Researcher: The target is nitrogen regulatory protein P-II: MQGYKLIAAIVPKGAAGRVMDAAREAGAEGGTILMARGTGVHEARRFFGITISSERELIVILTEQEKREAILDAVVRAGRLDEPARGIAFVLAVEEVTGIVHREEG

The starting binder is an antibody Fv: VH: EVKLEESGGGLVQPGGSMKLSCAASGFLLDLLYLDWVRQSPEKGLEWVAEIILTDDSSAIHYAESVKGRFTVSRDDSKSSVYLQMNSLRAEDTGIYYCSGDAYDYWGQGTLVTVSA VL: QVVLTQSPGIMSASPGEKVTITCSASSSVSYVYWFQQKPGTSPKLWIYSTSRLISGVPARFRGSGSGTSYSLTISRMEAEDAATYYCQQANNGLRTFGGGTKLEIK

The two are predicted to dock like this:
């Protein structure tokens, strides 16, 4: 049985739509966007002239293992998440999943 | 077809002003980031400014060498981003590119020459 | 701000030769990007997040490094690799490019 992965990305307010579009182009079948607020861990204010809002959006994408790398790469690039203080992305193994509506049936 | 096009370059005297345009061909709202990058033989590539293009607002960051003299703005109705350049100096001479998102889209560049 | 110093400024390599271009930062950075530019064309992002190749970039390219020292390596030079390569950093939000390395084929 092929494993599923959960890709989570925390991006600046207003960025999730475009980041999700990049994820879809890389093979993501969909995702969930939640409003969020960062506290303490992701605060970078006026350092080197950057203003960082504490408001965030959380993108959650469930995907098959073989698509994970391409989708994560697209998310990181589109959100510039490799830059400090822009956000973060991470991947979780999914132990068990139900309710999956599988791939397009031709 | 979707592409970026810079325009508005030309010859200008030191101390003068010029406004560059970056036309996103009707897809500006699909971009999250747009950068202005310039290039000269003496300095190579030089980042100028970044605009973060969210639906609600823009966050704009400038290179120290242009801060206070250059201003970035957006016009969603024209699918364009502008670079207003004031108090131009000889060292501002170069080809100005706009680049979209994660450097996925580049225009052809527009030449700015600042010369007495 | 962070100054990136590339070395060498110009170099030549024969086909099949290993090429190494360096990028030194004046203070520690989290990552670099590498851009390739051929005469008369716009720059292209080539390597992002220090070591990740853009889709379509040949596997003979490798990015590595950390802190203040980064490099781009071509394991076996090919004629199409002749170009100018620029490193870029964006740690703490402000971006700077290196001065470029012009790589020529012998």
């Amino acid at each position: 049985m092929q494993g599923y992965k959960l890709i989570a990305a925390i991006v600046p307010k207003g960025a999730a739509g475009r980041v999700m579009d990049a994820a879809r182009e890389a093979g993501a079948e969909g995702g969930t966007i939640l409003m969020a607020r960062g506290t303490g861990v992701h605060e970078a204010r006026r350092f080197f002239g950057i203003t960082i809002s504490s408001e965030r959006e959380l993108i959650v994408i469930l995907t098959e293992q073989e698509k994970r790398e391409a989708i994560l790469d697209a998310v990181v690039r589109a959100g510039r998440l490799d830059e400090p203080a822009r956000g973060i992305a991470f991947v979780l193994a999914v132990e068990e999943v139900t309710g999956i509506v599988h791939r397009e049936e031709g | 077809e979707v592409k970026l096009e810079e325009s508005g370059g030309g010859l200008v005297q030191p101390g003068g002003s010029m406004k560059l345009s970056c036309a996103a061909s009707g897809f500006l709202l699909d971009l999250l980031y747009l950068d202005w990058v310039r290039q000269s033989p003496e300095k190579g590539l030089e980042w100028v400014a970044e605009i973060i293009l969210t639906d609600d607002s823009s966050a704009i960051h400038y290179a120290e060498s242009v801060k206070g003299r250059f201003t970035v703005s957006r016009d969603d109705s024209k699918s364009s981003v502008y670079l207003q350049m004031n108090s131009l100096r000889a060292e501002d001479t170069g080809i100005y590119y706009c680049s979209g998102d994660a450097y996925d889209y580049w225009g052809q560049g527009t030449l700015v020459t600042v010369s007495a | 701000q962070v100054v990136l110093t590339q070395s060498p400024g110009i170099m030549s390599a024969s086909p099949g030769e290993k090429v190494t271009i360096t990028c030194s930062a004046s203070s520690s950075v989290s990552y670099v990007y590498w851009f390739q530019q051929k005469p008369g064309t716009s720059p292209k992002l080539w390597i992002y997040s220090t070591s990740r190749l853009i889709s379509g970039v040949p596997a003979r390219f490798r990015g590595s490094g950390s802190g203040t020292s980064y490099s781009l390596t071509i394991s076996r030079m090919e004629a199409e690799d002749a170009a100018t390569y620029y490193c870029q950093q964006a740690n703490n939000g402000l971006r700077t490019f290196g001065g470029g390395t012009k790589l020529e084929i012998k």

Where do they meet?

Modeller: The site spans helical residues such as Arg18 and Arg77, a loop at Gly14, and a charged loop from Arg80 to Arg86. Unprefixed residues are the target's, while H: and L: mark the binder's heavy and light chains, each numbered sequentially. All structures and binding outcomes here are computed, not measured. Each mutant is compared with the reference, the best design so far.

Researcher: What happens with H:T54S and H:A102S together?

Modeller: H:Thr54 rests against Gly14, while H:Ala102 lies against Arg77 and hydrogen-bonds to it through the backbone. The mutant ranks lower and is dropped. Its pose is uncertain, so contacts cannot show which swap is responsible.

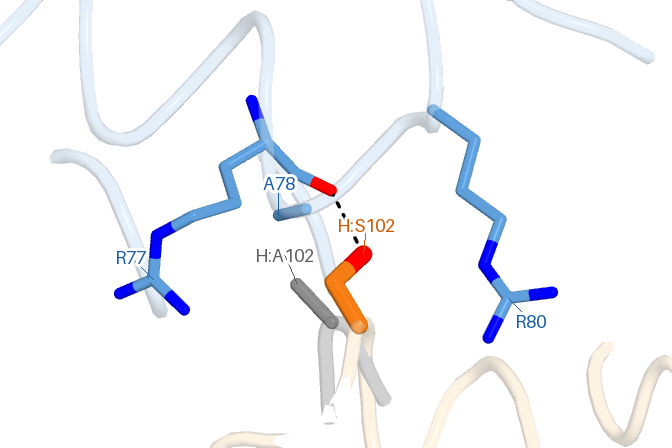
H:A102S beside Arg77, Ala78 and Arg80, with the old side chain gray, the new one orange and target residues blue. The close-ups each come from a single predicted structure, whose polar contacts are dashed; only those that persist from model to model count as bonds in the text.

Researcher: And H:T54S paired with H:L28A?

Modeller: H:Thr54 touches Gly14, and H:Leu28 has no consistent target contact. This pair is predicted to be strongly deleterious and is discarded. No reliable pose emerges. H:Leu28 may support its loop's shape, though its effect is not isolated.

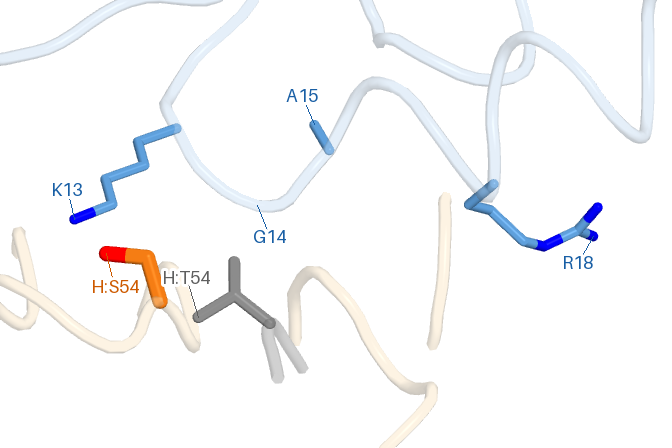
H:T54S near Lys13, Gly14, Ala15 and Arg18.

Researcher: What about L:N92S, in the third light-chain loop?

Modeller: L:Asn92 only grazes Phe48 and Pro84. The swap is predicted to be neutral, so the reference stands. Serine still brushes Pro84, and such a peripheral side chain probably contributes little.

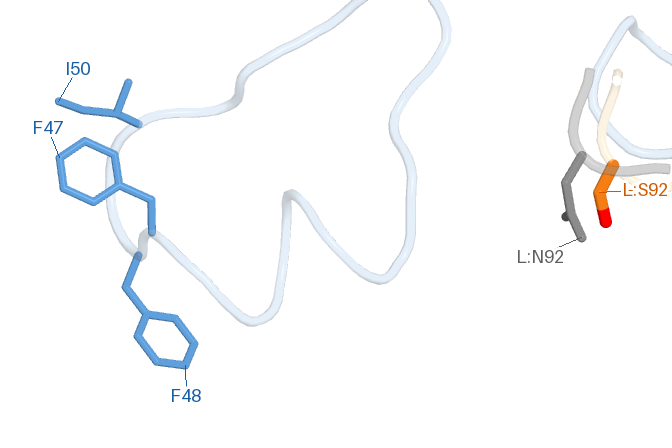
L:N92S with target Phe47, Phe48 and Ile50.

Researcher: How do H:D35T and H:D101Y fare?

Modeller: H:Asp35 forms a salt bridge with Arg80, and the H:Asp101 backbone hydrogen-bonds to the same arginine. The mutant is far inferior by the score and is set aside. It cannot be placed with confidence. Removing two negative charges near arginine is a plausible cause, as is the tyrosine's bulk.

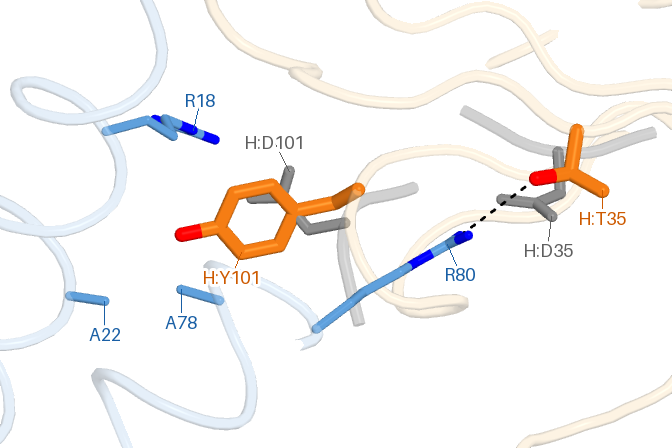
H:D101Y and H:D35T with Arg18, Ala22, Ala78 and Arg80.

Researcher: What do H:L29S and H:T54L do?

Modeller: H:Leu29, in the first heavy-chain loop, makes a backbone hydrogen bond to Arg18. H:Thr54, in the second, sits on Gly14. The modelled interface improves, and this mutant becomes the reference. H:Leu54 covers both Gly14 and Ala15, and H:Asp55 settles against Gly14, while H:Ser29 has no persistent contact. Leucine may suit the exposed surface around these small residues, but either swap could contribute.

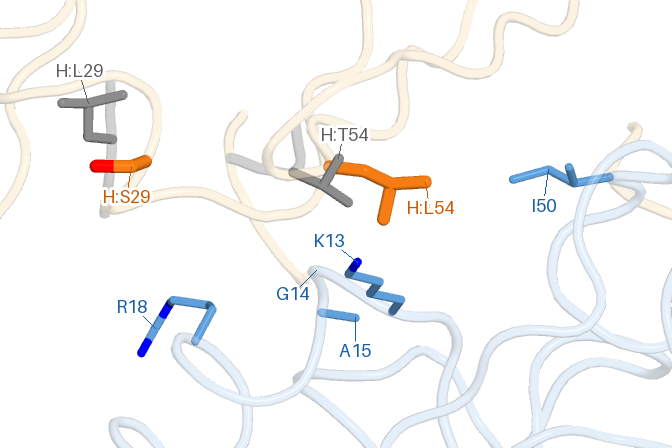
H:T54L and H:L29S with Gly14, Ala15, Arg18 and nearby target residues.

Researcher: What about H:I52E, in that second loop?

Modeller: H:Ile52 just reaches Arg86. The mutant ranks about level, and isoleucine stays. Glutamate skims Pro12 and Arg86 without forming a salt bridge, which suggests that merely putting an acid near an arginine is not enough.

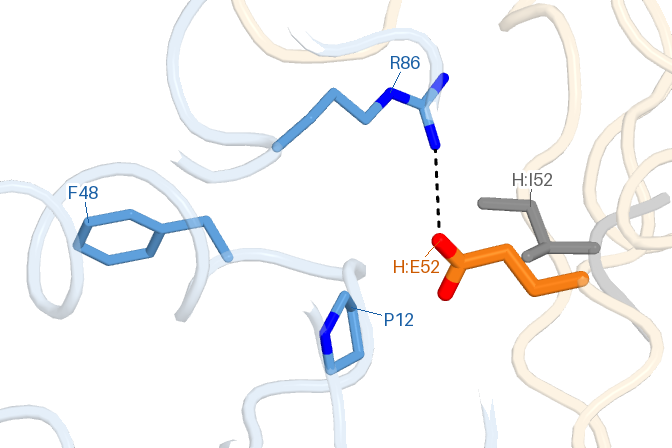
H:I52E with Pro12, Phe48 and Arg86.

Researcher: And H:L54W?

Modeller: H:Leu54 lies over Gly14 and Ala15. The swap is predicted to diminish binding, so leucine remains. Tryptophan spreads from Pro12 to Ala15, but H:Leu32 trades Ala15 for Ala78, H:Asp55 loses its packing against Gly14, and the H:Asp101 backbone bond to Arg80 disappears. The large ring seems to gain its contacts by displacing its neighbours.

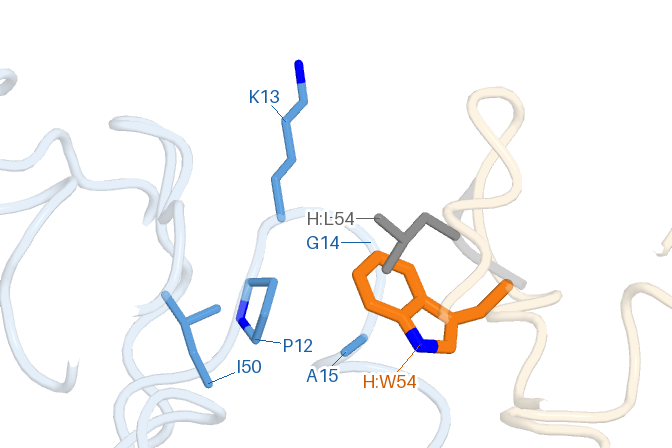
H:L54W with Pro12, Lys13, Gly14 and Ala15.

Researcher: What comes of L:Y31T?

Modeller: L:Tyr31, in the first light-chain loop, presses against Asp82 and Glu83. The mutant ranks higher and takes over as the reference. Threonine only brushes Asp82, but L:Tyr33 now lies against Glu83 and hydrogen-bonds to it. The smaller side chain probably lets that neighbour reach the acid.

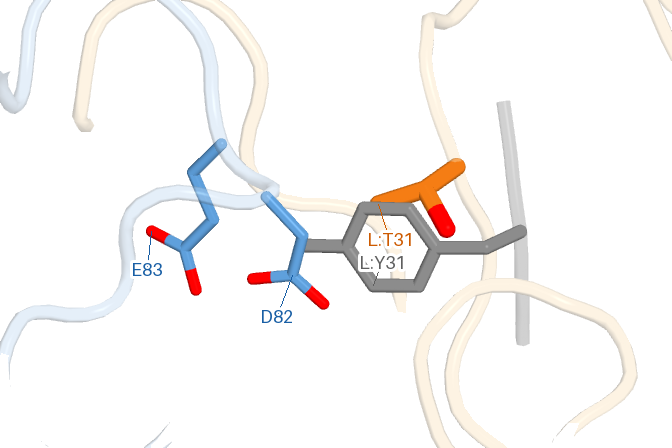
L:Y31T beside Asp82 and Glu83.

Researcher: How about H:L31I with L:G93F?

Modeller: In the current reference, H:Leu31 makes only glancing contact with Arg18, as L:Gly93 does with Arg86. The pair is predicted to boost binding, and both swaps enter the reference. L:Phe93 lies against Ala85 and Arg86. Arg18 gains hydrogen bonds from the backbones of H:Ser29, H:Ile31 and H:Leu53, plus a salt bridge with H:Asp55. It gives up a backbone bond with H:Asp30 and a salt bridge with H:Asp101. The benefit could come from the new aromatic packing, the rearrangement around Arg18, or both.

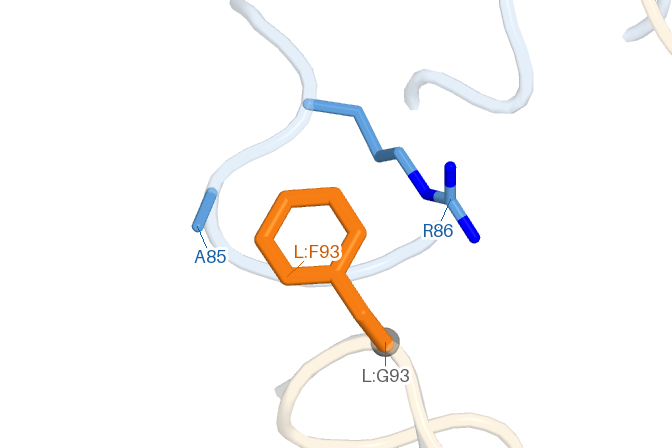
L:G93F beside Ala85 and Arg86.

Researcher: What does H:D101G do in the third heavy-chain loop?

Modeller: H:Asp101 holds Arg80 through a backbone hydrogen bond. The swap is predicted to be neutral and is not adopted. Glycine keeps only faint contact with Arg80, H:Tyr33 picks up Arg86, and H:Asp30 comes near the like-charged Asp21 and Glu25. The acid at H:101 appears dispensable.

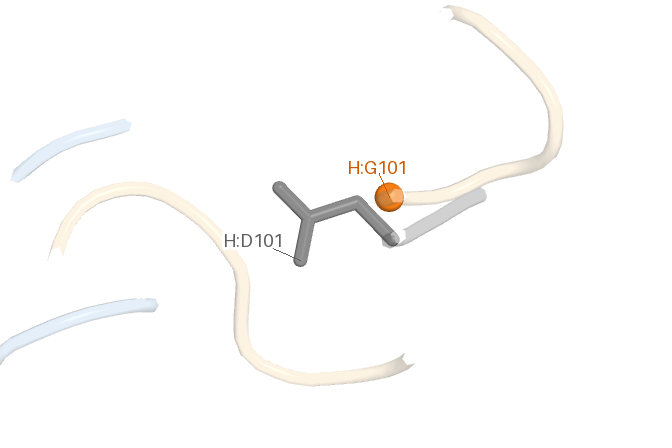
H:D101G, with no target residue close enough to be drawn.

Researcher: And H:D30S together with H:A102S?

Modeller: H:Asp30 grazes Arg18, and H:Ala102 has its packing and backbone bond with Arg77. The mutant is comparable by the score, leaving the reference unchanged. H:Ser30 stays marginal, while H:Ser102 hydrogen-bonds to the Arg77 backbone. H:Tyr33 gains Arg86, but H:Asp101 loses its bond to Arg80 and H:Arg74 approaches the similarly positive Arg18. Gains and losses may cancel.

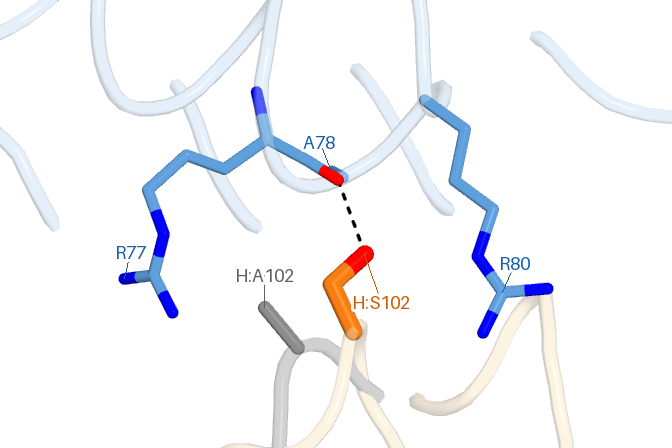
H:A102S with Arg77, Ala78 and Arg80.

Researcher: What is the result of H:Y33Q with L:A90R?

Modeller: H:Tyr33 lies against Gly79 and Arg80 and hydrogen-bonds to the Gly79 backbone. L:Ala90 touches Glu83. The mutant ranks far lower and is rejected. It has no dependable pose. Glutamine may fail to replace the ring's packing, or arginine may be too large for the alanine's space, despite the nearby acid.

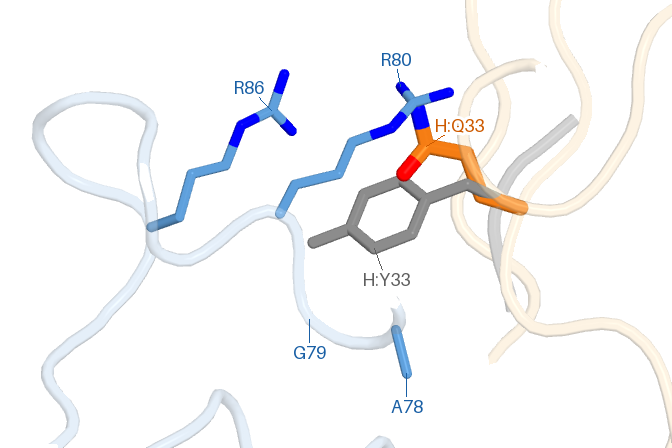
H:Y33Q overlaid on the reference pose, with Ala78, Gly79, Arg80 and Arg86.

Researcher: What about L:A90S alone?

Modeller: The methyl group of L:Ala90 sits by Glu83. The modelled interface holds steady, and alanine is retained. Serine keeps the packing and adds a hydrogen bond to Glu83, which perhaps only repays the cost of taking water away from both groups.

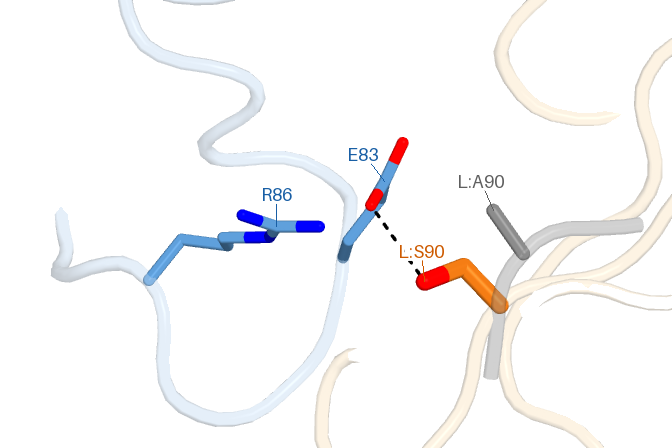
L:A90S beside Glu83 and Arg86.

Researcher: And L:A90S combined with H:A102S?

Modeller: The two alanines contact Glu83 and Arg77, respectively. The combination is predicted to be neutral, so neither swap is kept. The serines hydrogen-bond to Glu83 and the Arg77 backbone, and L:Thr31 closes on Asp82, while H:Asp101 loses its bond to Arg80. Since H:A102S is tolerated again, H:T54S looks the likelier liability in their earlier pairing, although the reference differs.

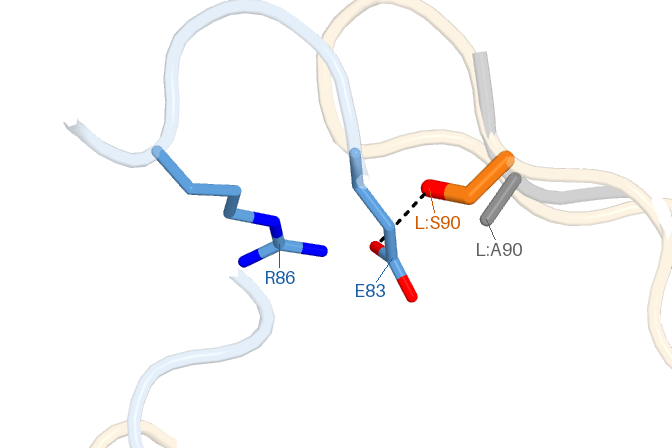
L:A90S in the double mutant, with Glu83 and Arg86.

Researcher: How do H:E50I and H:D104H fare?

Modeller: H:Glu50 forms salt bridges with Arg80 and Arg86, and H:Asp104 forms one with Arg77. The pair is predicted to diminish binding sharply, and the reference keeps both acids. The mutant's placement is unresolved. Losing the charge pairs is the likely cause, but the two swaps cannot be separated.

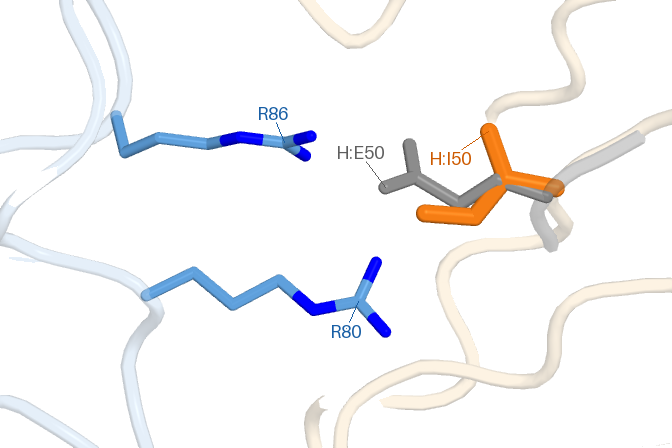
H:E50I overlaid on the reference pose, with Arg80 and Arg86.

Researcher: What does H:D35N do?

Modeller: H:Asp35 pairs its charge with Arg80. The modelled interface deteriorates greatly, so aspartate stays. Asparagine scarcely reaches Arg80, and the salt bridge between L:Arg52 and Glu69 also goes. Because asparagine is nearly the same size as aspartate, the negative charge itself is probably what matters. That also fits the earlier mutant containing H:D35T.

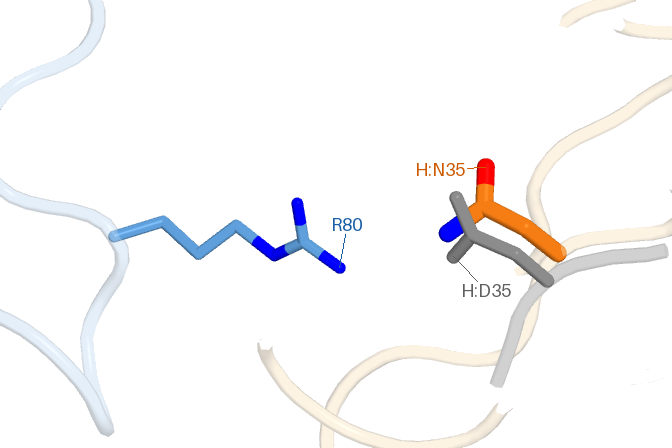
H:D35N beside Arg80.

Researcher: Which design is best overall?

Modeller: The one carrying H:L29S, H:L31I, H:T54L, L:Y31T and L:G93F. It ranks far above the start, and its interface is predicted with confidence: VH: EVKLEESGGGLVQPGGSMKLSCAASGFLSDILYLDWVRQSPEKGLEWVAEIILLDDSSAIHYAESVKGRFTVSRDDSKSSVYLQMNSLRAEDTGIYYCSGDAYDYWGQGTLVTVSA VL: QVVLTQSPGIMSASPGEKVTITCSASSSVSTVYWFQQKPGTSPKLWIYSTSRLISGVPARFRGSGSGTSYSLTISRMEAEDAATYYCQQANNFLRTFGGGTKLEIK

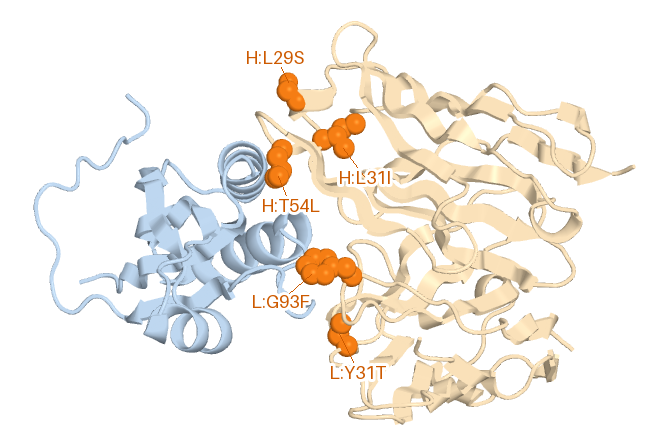
The whole final complex, with the target pale blue, the binder pale orange and side chains that differ from the start as orange spheres.

Researcher: What does this target want from a binder?

Modeller: The predictions favor acids facing its arginines. The clearest case is H:Asp35 at Arg80. H:Glu50 at Arg80 and Arg86, H:Asp104 at Arg77, and the H:Tyr33 ring over Gly79 also look important, though that evidence comes from paired swaps. Arg18 is held by heavy-chain backbone groups and H:Asp55, while the target's acids meet L:Tyr33, L:Ser49, L:Arg52 and L:Arg95.

Around that core, the predictions favor the smaller threonine over tyrosine at L:31. They also favor leucine at H:54 over Gly14 and Ala15, and phenylalanine at L:93 against Ala85 and Arg86, each introduced alongside another swap. Extra serine hydrogen bonds at H:102 or L:90 bring no predicted gain. The changes to avoid are neutralizing H:Asp35, putting tryptophan at H:54 and, less certainly, shrinking H:54 to serine, trimming H:Leu28 or placing arginine at L:90.